# Reading a Three-Helix Minibinder, One Mutation at a Time

Our target was a GTP pyrophosphokinase from an unclassified Candidatus Peregrinibacteria, possibly one domain of a longer protein. Enzymes of this family are best known for making the bacterial alarm signal (p)ppGpp.

Target sequence: MNPVTSHTAEKLVTALEVCMRIHRNDRDRKGMPFVFHAIRVMNRQHTMERKIIALLHDTVENHPESMTLERIESLFGTSIRHSVGALTRKHDEAWDAYIDRILTNEDAAMVKLADLEDNMDPRRMDERAAKKTYDAYFTAHSRICHQYNIYPYLRV

The binder was a 72-residue minibinder made of three helices.

Starting design: SRTLEAELAELARKDPAKAKRFNKEASKMFDFLLSFLKDIKENSTGNEDFRKHISDFMKEVEEFEKKLLGVL

The predicted pose of the binder on its target:
Amino acid sequence: MNPVTSHTAEKLVTALEVCMRIHRNDRDRKGMPFVFHAIRVMNRQHTMERKIIALLHDTVENHPESMTLERIESLFGTSIRHSVGALTRKHDEAWDAYIDRILTNEDAAMVKLADLEDNMDPRRMDERAAKKTYDAYFTAHSRICHQYNIYPYLRV
Amino acid sequence: SRTLEAELAELARKDPAKAKRFNKEASKMFDFLLSFLKDIKENSTGNEDFRKHISDFMKEVEEFEKKLLGVL
Repeated sequence: MNPVTSHTAEKLVTALEVCMRIHRNDRDRKGMPFVFHAIRVMNRQHTMERKIIALLHDTVENHPESMTLERIESLFGTSIRHSVGALTRKHDEAWDAYIDRILTNEDAAMVKLADLEDNMDPRRMDERAAKKTYDAYFTAHSRICHQYNIYPYLRV
Repeated sequence: SRTLEAELAELARKDPAKAKRFNKEASKMFDFLLSFLKDIKENSTGNEDFRKHISDFMKEVEEFEKKLLGVL
């Protein structure tokens, strides 16, 4: 039995279109299209709402001139706006304060967990990445797992 | 600003082995995305406007794939 309504499927396709349009020239650290990162994070989500959030999670942060939280709310509703907002690091926000905000929103936290896992994948991480950056990602991952009672050895 | 296609053309000249790995990984991701969209379309019988929209978007994805990988 498919719990997804036609309206939700339409939102998912719209999120894919926005993701591709907004990130059309963005690259990850290895030069791959950034949209592939967003698709991998989406594919690791178990709910349609989290899939939509995953596709949108960097759109405002990377391209505030082309995508706003107001536009996301207009297209996807208040709940998705709140989660994407939690995932959008503010200009002067310390990393730990940013993770603190994410921890209070389960949907954002699950998306961030997959985001951190994709960013820490050695196949895609720059070999010259600062140890401090890698340690910050690992610590954030551990904090999310502890908050939501997730056992990291069972994640793939 | 440089396009993704221009950067890939440079990669193909400077590091052909890396370009080949890029092509293989990118092809798998495009195949996944097109298959994902096809599944959504097949589960949307009776909504012909939405099915046409998905088909049009799949053509855009295929065109992006051709432009990106055609320089490799």

Nobody has measured how tightly any of these proteins bind; the structures and the better-or-worse calls alike are computed predictions.

Let me show you how the starting design sat. Binder helix 1 placed L4 and E7 against the target's R27, with E7 forming a salt bridge. Helix 2 laid a greasy strip across the target: F22 on M32 and P33, M29 and F30 on F36, F32 on I39 and N43, and F36 on L12, L16 and M42. Helix 3 added F50 against A9, E10 and V13, H53 on E17, F57 on L16, E17 and M20, and F64 on M20. It was a largely hydrophobic interface with a few charged and polar contacts.

Each variant is compared with the parent, meaning the best design so far. At each heading, pause and guess.

## 1. E25K/F50L

The E25K/F50L variant was predicted to bind far less strongly than the parent, so the starting design remained the parent. In the parent, E25 on helix 2 touched the target's M32, while F50 on helix 3 packed against A9, E10 and V13. The model found no reliable placement for the variant, so there were no new contacts to compare. The mutations came together: one reversed a charge, the other replaced an aromatic ring with a smaller aliphatic side chain. We can't say which did the harm.

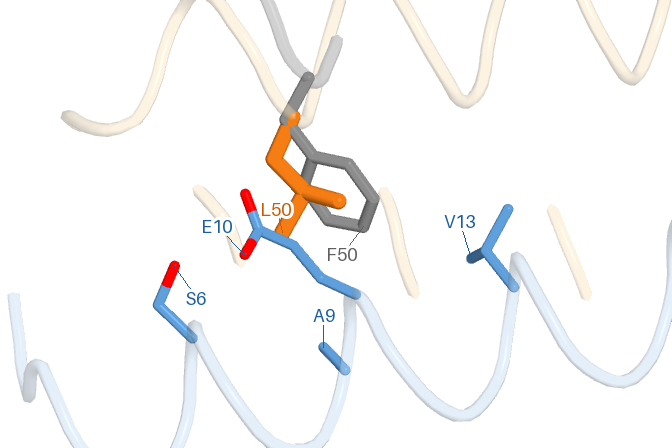
Close-up of F50L, with the old side chain in gray, the new one in orange, and target residues S6, A9, E10 and V13 in blue. The close-ups each come from a single predicted structure, whose polar contacts are dashed; the text follows the consensus of the predictions, so the two can differ.

## 2. F22L/I40Q

If F22L/I40Q was introduced into the binder, binding to the target was predicted to weaken by a wide margin. The parent was kept. Both positions lie on helix 2. F22 had packed on the target's M32 and P33; L22 kept only M32. I40 had packed on V13, and Q40 still did. One plausible inference is that polar glutamine suited greasy V13 poorly, but the smaller side chain at 22 may have contributed too.

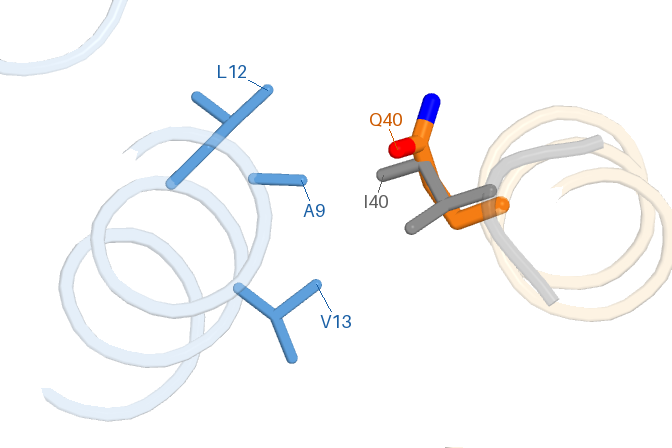
Close-up of I40Q, with target residues A9, L12 and V13 drawn.

## 3. L33V/F64W

The predicted verdict on L33V/F64W was greatly improved binding, and this variant became the new parent. On helix 2, L33 had packed on the target's L16 and I39; the shorter V33 packed on M20 instead. On helix 3, F64 had touched only M20, whereas W64 reached M20, R24 and V35. Elsewhere, the binder's E5 gained a salt bridge with R24. Tryptophan's larger aromatic surface probably helped, but the mutations were never separated, so the credit stays shared.

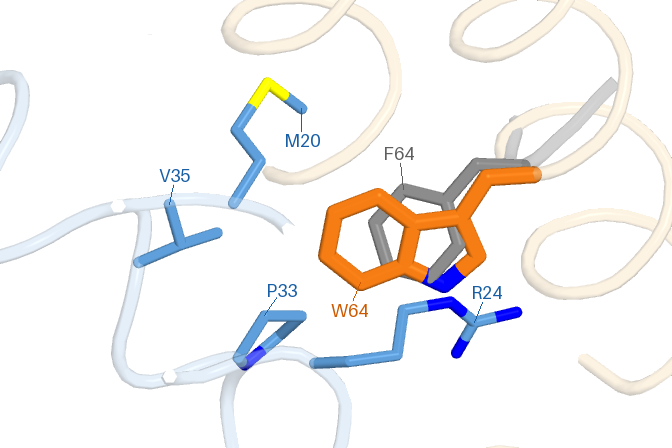
Close-up of F64W, with target residues M20, R24, P33 and V35 drawn.

## 4. L4V

Basically, L4V pushed predicted binding sharply downward, and the parent stood. In the parent, L4 on helix 1 packed against the target's N25, R27 and P33, and its backbone hydrogen-bonded to N25. V4 kept only the packing on R27. Valine is one carbon shorter than leucine, so the likely reason is that it was too small to hold that whole patch.

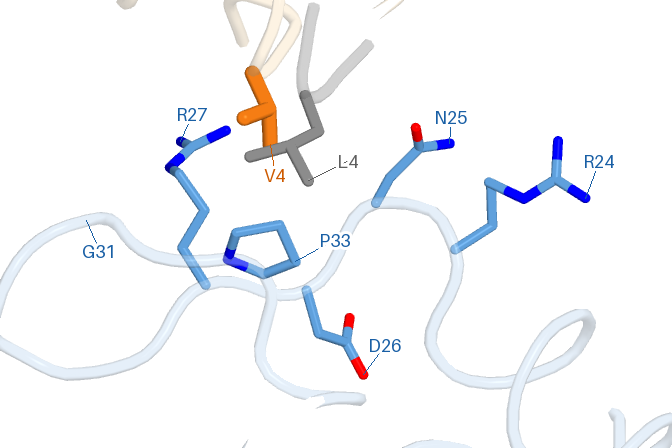
Close-up of L4V, with target residues R24, N25, D26, R27, G31 and P33 drawn.

## 5. A26K/E60Q

Model output for A26K/E60Q: badly impaired binding to the target. The parent did not change. A26, on helix 2, packed on the target's F36, and K26 still did. On helix 3, E60 had a salt bridge with R21, while Q60 held no steady contact. Glutamine has no charge to pair with arginine, which may explain part of the loss. Still, the lysine arrived at the same time, and its share is unknown.

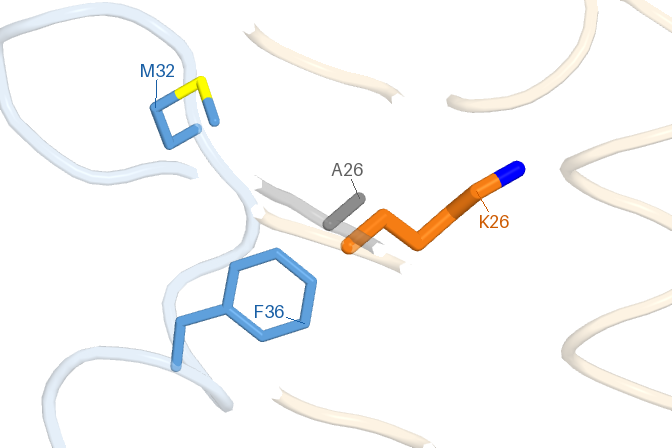
Close-up of A26K, with target residues M32 and F36 drawn.

## 6. E25Q

The E25Q variant was predicted to bind less strongly than the parent, though the drop was not among the largest. The parent carried on. Here position 25 on helix 2 was tested alone. E25 made only a slight contact with the target's M32, and Q25 packed on it more fully, so the listed contacts don't explain the loss. What did disappear was a negative charge, and perhaps that charge was worth something here.

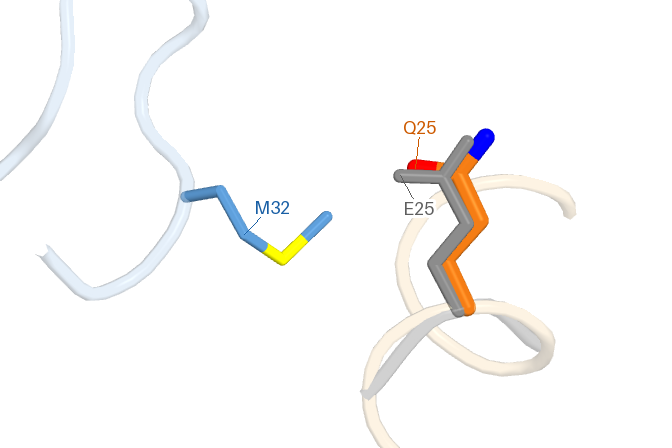
Close-up of E25Q, with target residue M32 drawn.

## 7. F32G

If F32G was introduced, binding to the target was expected to weaken severely. The parent was retained. F32, on helix 2, packed on the target's I39 and N43. Glycine has no side chain to offer, and G32 made no steady contact with the target. A regained hydrogen bond from the binder's N47 to S6 did not make up for it. The simplest inference is that the interface lost a large hydrophobic anchor.

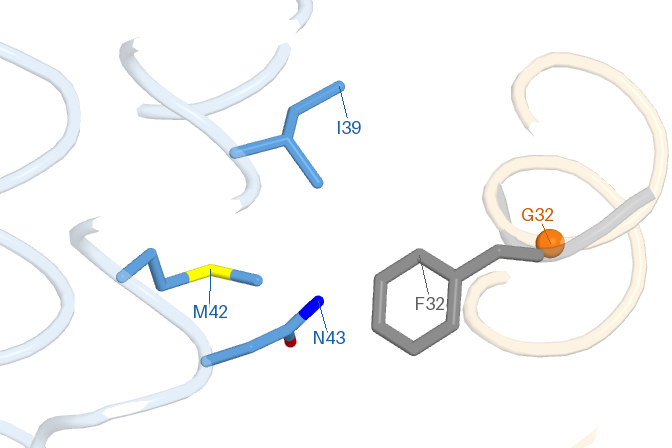
Close-up of F32G, with target residues I39, M42 and N43 drawn.

## 8. F57L

The predicted verdict on F57L was essentially unchanged binding, so the parent kept its place. On helix 3, F57 packed on the target's L16, E17 and M20; L57 kept only E17. The neighboring H53 also lost its packing on E17, and the binder's E60 ended up near E17, a like charge. That sounds costly, yet the prediction barely moved. Leucine is still hydrophobic, which may be enough at this position.

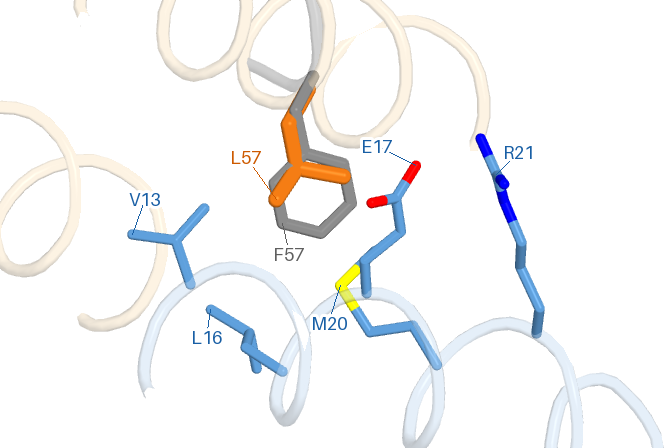
Close-up of F57L, with target residues V13, L16, E17, M20 and R21 drawn.

## 9. G70S

Basically, G70S pushed predicted binding upward, and the variant became the new parent. Position 70 is near the end of helix 3. Neither G70 nor S70 made a steady contact with the target, so the contacts give no reason for the gain. An effect on the binder itself is possible, but nothing here shows one.

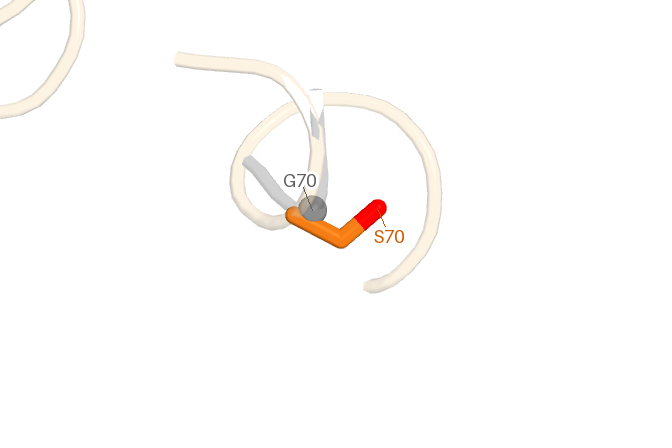
Close-up of G70S, with no target residue close enough to be drawn.

## 10. H53R

Model output for H53R: improved binding to the target. This variant became the parent in its turn. H53, in the middle of the helix 3 contact surface, had packed on the target's E17 and hydrogen-bonded to it. R53 formed a salt bridge with E17 and added a hydrogen bond to T14. Arginine carries a full positive charge, so it probably suited acidic E17 better than histidine, which is often neutral.

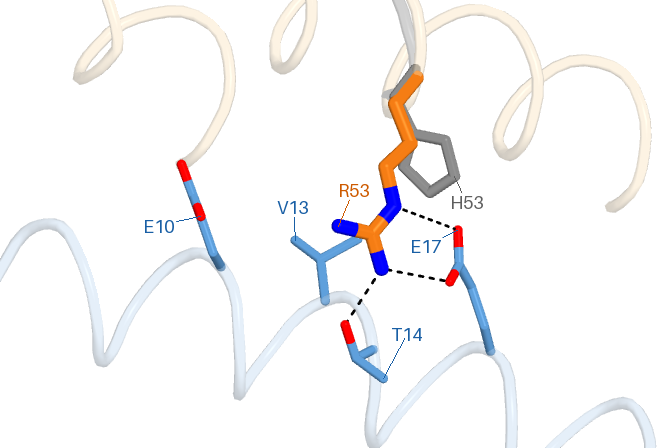
Close-up of H53R, with target residues E10, V13, T14 and E17 drawn.

## 11. F57P/E60Q

The F57P/E60Q variant was predicted to bind less strongly than the parent, which was kept. Both positions are on helix 3. F57 packed on the target's L16, E17 and M20, but P57 kept only E17. E60's salt bridge with R21 gave way to faint contacts between Q60 and E17 and M20. Proline fits poorly inside a helix, and glutamine cannot replace a charge. Either could have contributed, and this variant doesn't separate them.

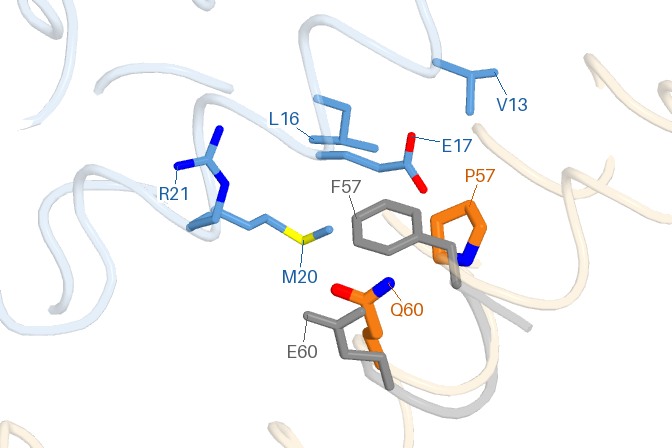
Close-up of F57P and E60Q, with target residues V13, L16, E17, M20 and R21 drawn.

## 12. F50K

If F50K was introduced, binding to the target was predicted to weaken drastically. The parent remained in place. This time position 50 was changed alone. F50, on helix 3, packed on the target's A9, E10 and V13. K50 gave up that packing for a hydrogen bond to the backbone of S6. The binder's R53 gained a salt bridge with E10, but N47 lost its hydrogen bond there. A charged lysine was probably a poor substitute for an aromatic ring on this partly greasy patch.

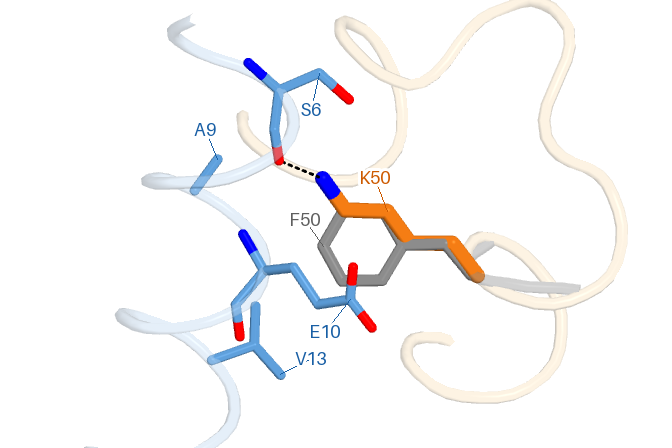
Close-up of F50K, with target residues S6, A9, E10 and V13 drawn.

## 13. F36M

The predicted verdict on F36M was nearly unchanged binding, and the parent was not replaced. F36, on helix 2, packed on the target's L12, L16 and M42. M36 kept L16 and M42 but lost L12, and the binder's L37 also lost its contact with L16. Methionine is itself sizable and hydrophobic, which probably explains why so little changed.

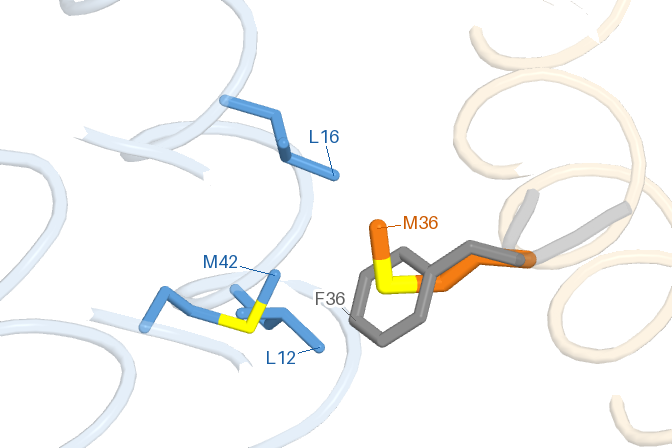
Close-up of F36M, with target residues L12, L16 and M42 drawn.

## 14. E7S

Basically, E7S pushed predicted binding nowhere, and the parent stayed. On helix 1, E7 packed on the target's R27 and formed a salt bridge with it. S7 still packed there and replaced the salt bridge with a hydrogen bond. That polar contact may have been compensation enough, or the salt bridge may have mattered little.

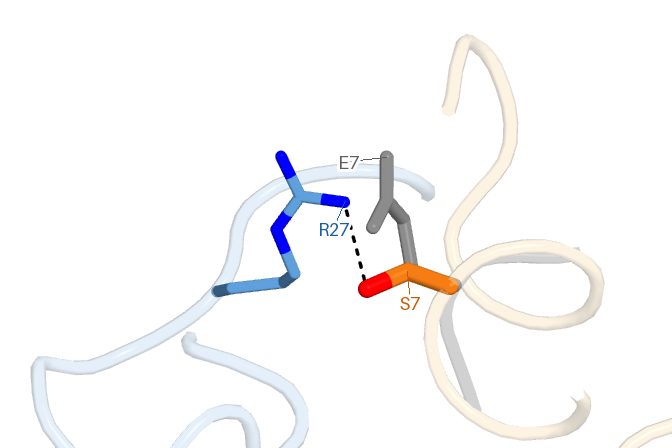
Close-up of E7S, with target residue R27 drawn.

## 15. E7K

Model output for E7K: virtually unaltered binding to the target. The parent held. K7 still packed on the target's R27, but now placed a positive charge near another one. With the charge reversed and the prediction still level, the second reading of E7S looks likelier: the salt bridge seems to add little.

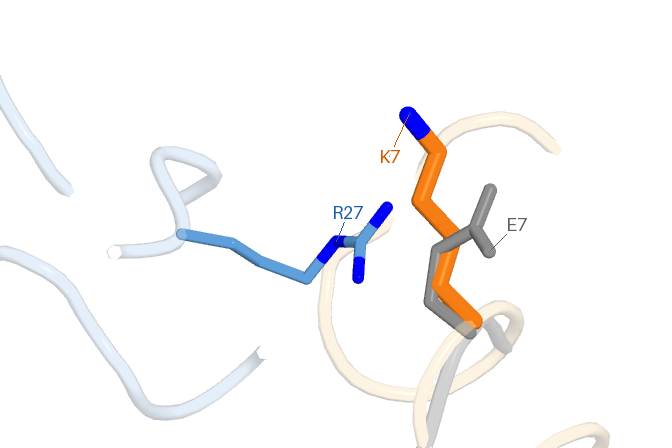
Close-up of E7K, with target residue R27 drawn.

## 16. L4I

The L4I variant was predicted to bind about as strongly as the parent, which was left unchanged. I4, on helix 1, kept the packing on the target's N25, R27 and P33, along with the backbone hydrogen bond to N25. Only the binder's I54 lost a contact, with V13. Set this beside L4V: isoleucine has as many carbons as leucine, and valine has one fewer. Size seems to be what counted.

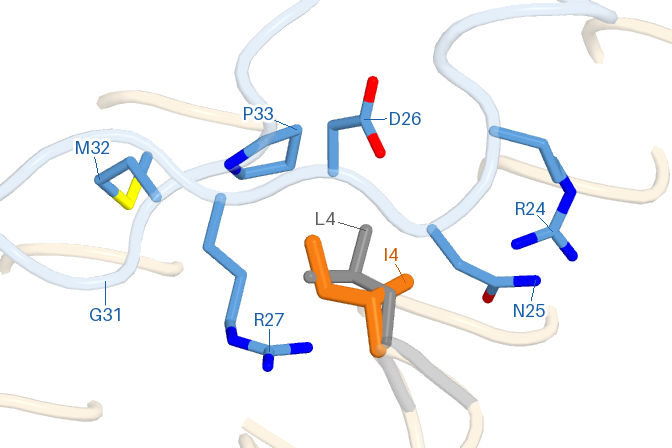
Close-up of L4I, with target residues R24, N25, D26, R27, G31, M32 and P33 drawn.

## The design that came out on top

The best design overall was the parent from H53R, carrying L33V, F64W, G70S and H53R. It was predicted to bind far better than the starting design, and its modelled interface was a confident one.

Final design: SRTLEAELAELARKDPAKAKRFNKEASKMFDFVLSFLKDIKENSTGNEDFRKRISDFMKEVEEWEKKLLSVL

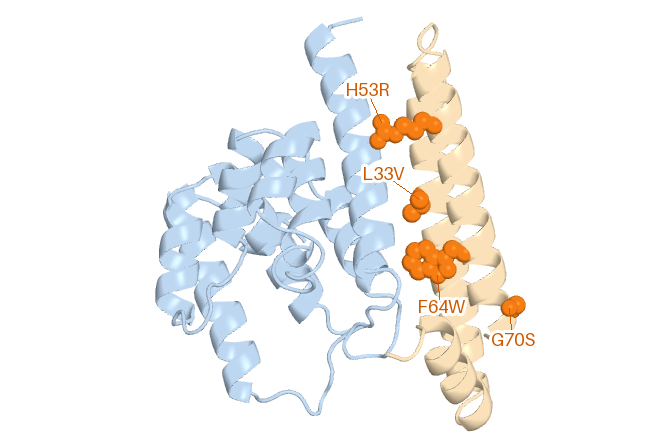
The whole final complex, with the target in pale blue, the binder in pale orange, and the side chains that differ from the start shown as orange spheres.

## What this target wants from a binder

The predictions favor a broad hydrophobic face with well-placed charges around it. Position 50 wants a large hydrophobic side chain, with phenylalanine the best seen; lysine alone was very costly. Position 32 needs a real side chain, since glycine left I39 and N43 uncovered. Position 4 favors leucine or isoleucine over the smaller valine.

Positions 36 and 57 are more forgiving: methionine and leucine, respectively, held level. Proline at 57 is best avoided, though it was tested only alongside E60Q.

For charge, arginine at 53 is favored opposite the target's E17. Glutamate at 25 beat glutamine, for reasons the contacts leave open. Glutamate at 60 pairs with R21 and seems worth keeping, but E60Q never appeared alone. Position 7 tolerated glutamate, serine and lysine, so its charge is a weak lever.

Tryptophan at 64 with valine at 33 is a favored pair whose shares remain unknown. Serine at 70 is favored without a visible reason. Lysine at 26, leucine at 22 and glutamine at 40 appeared only in losing pairs, so treat them with caution, not as settled failures.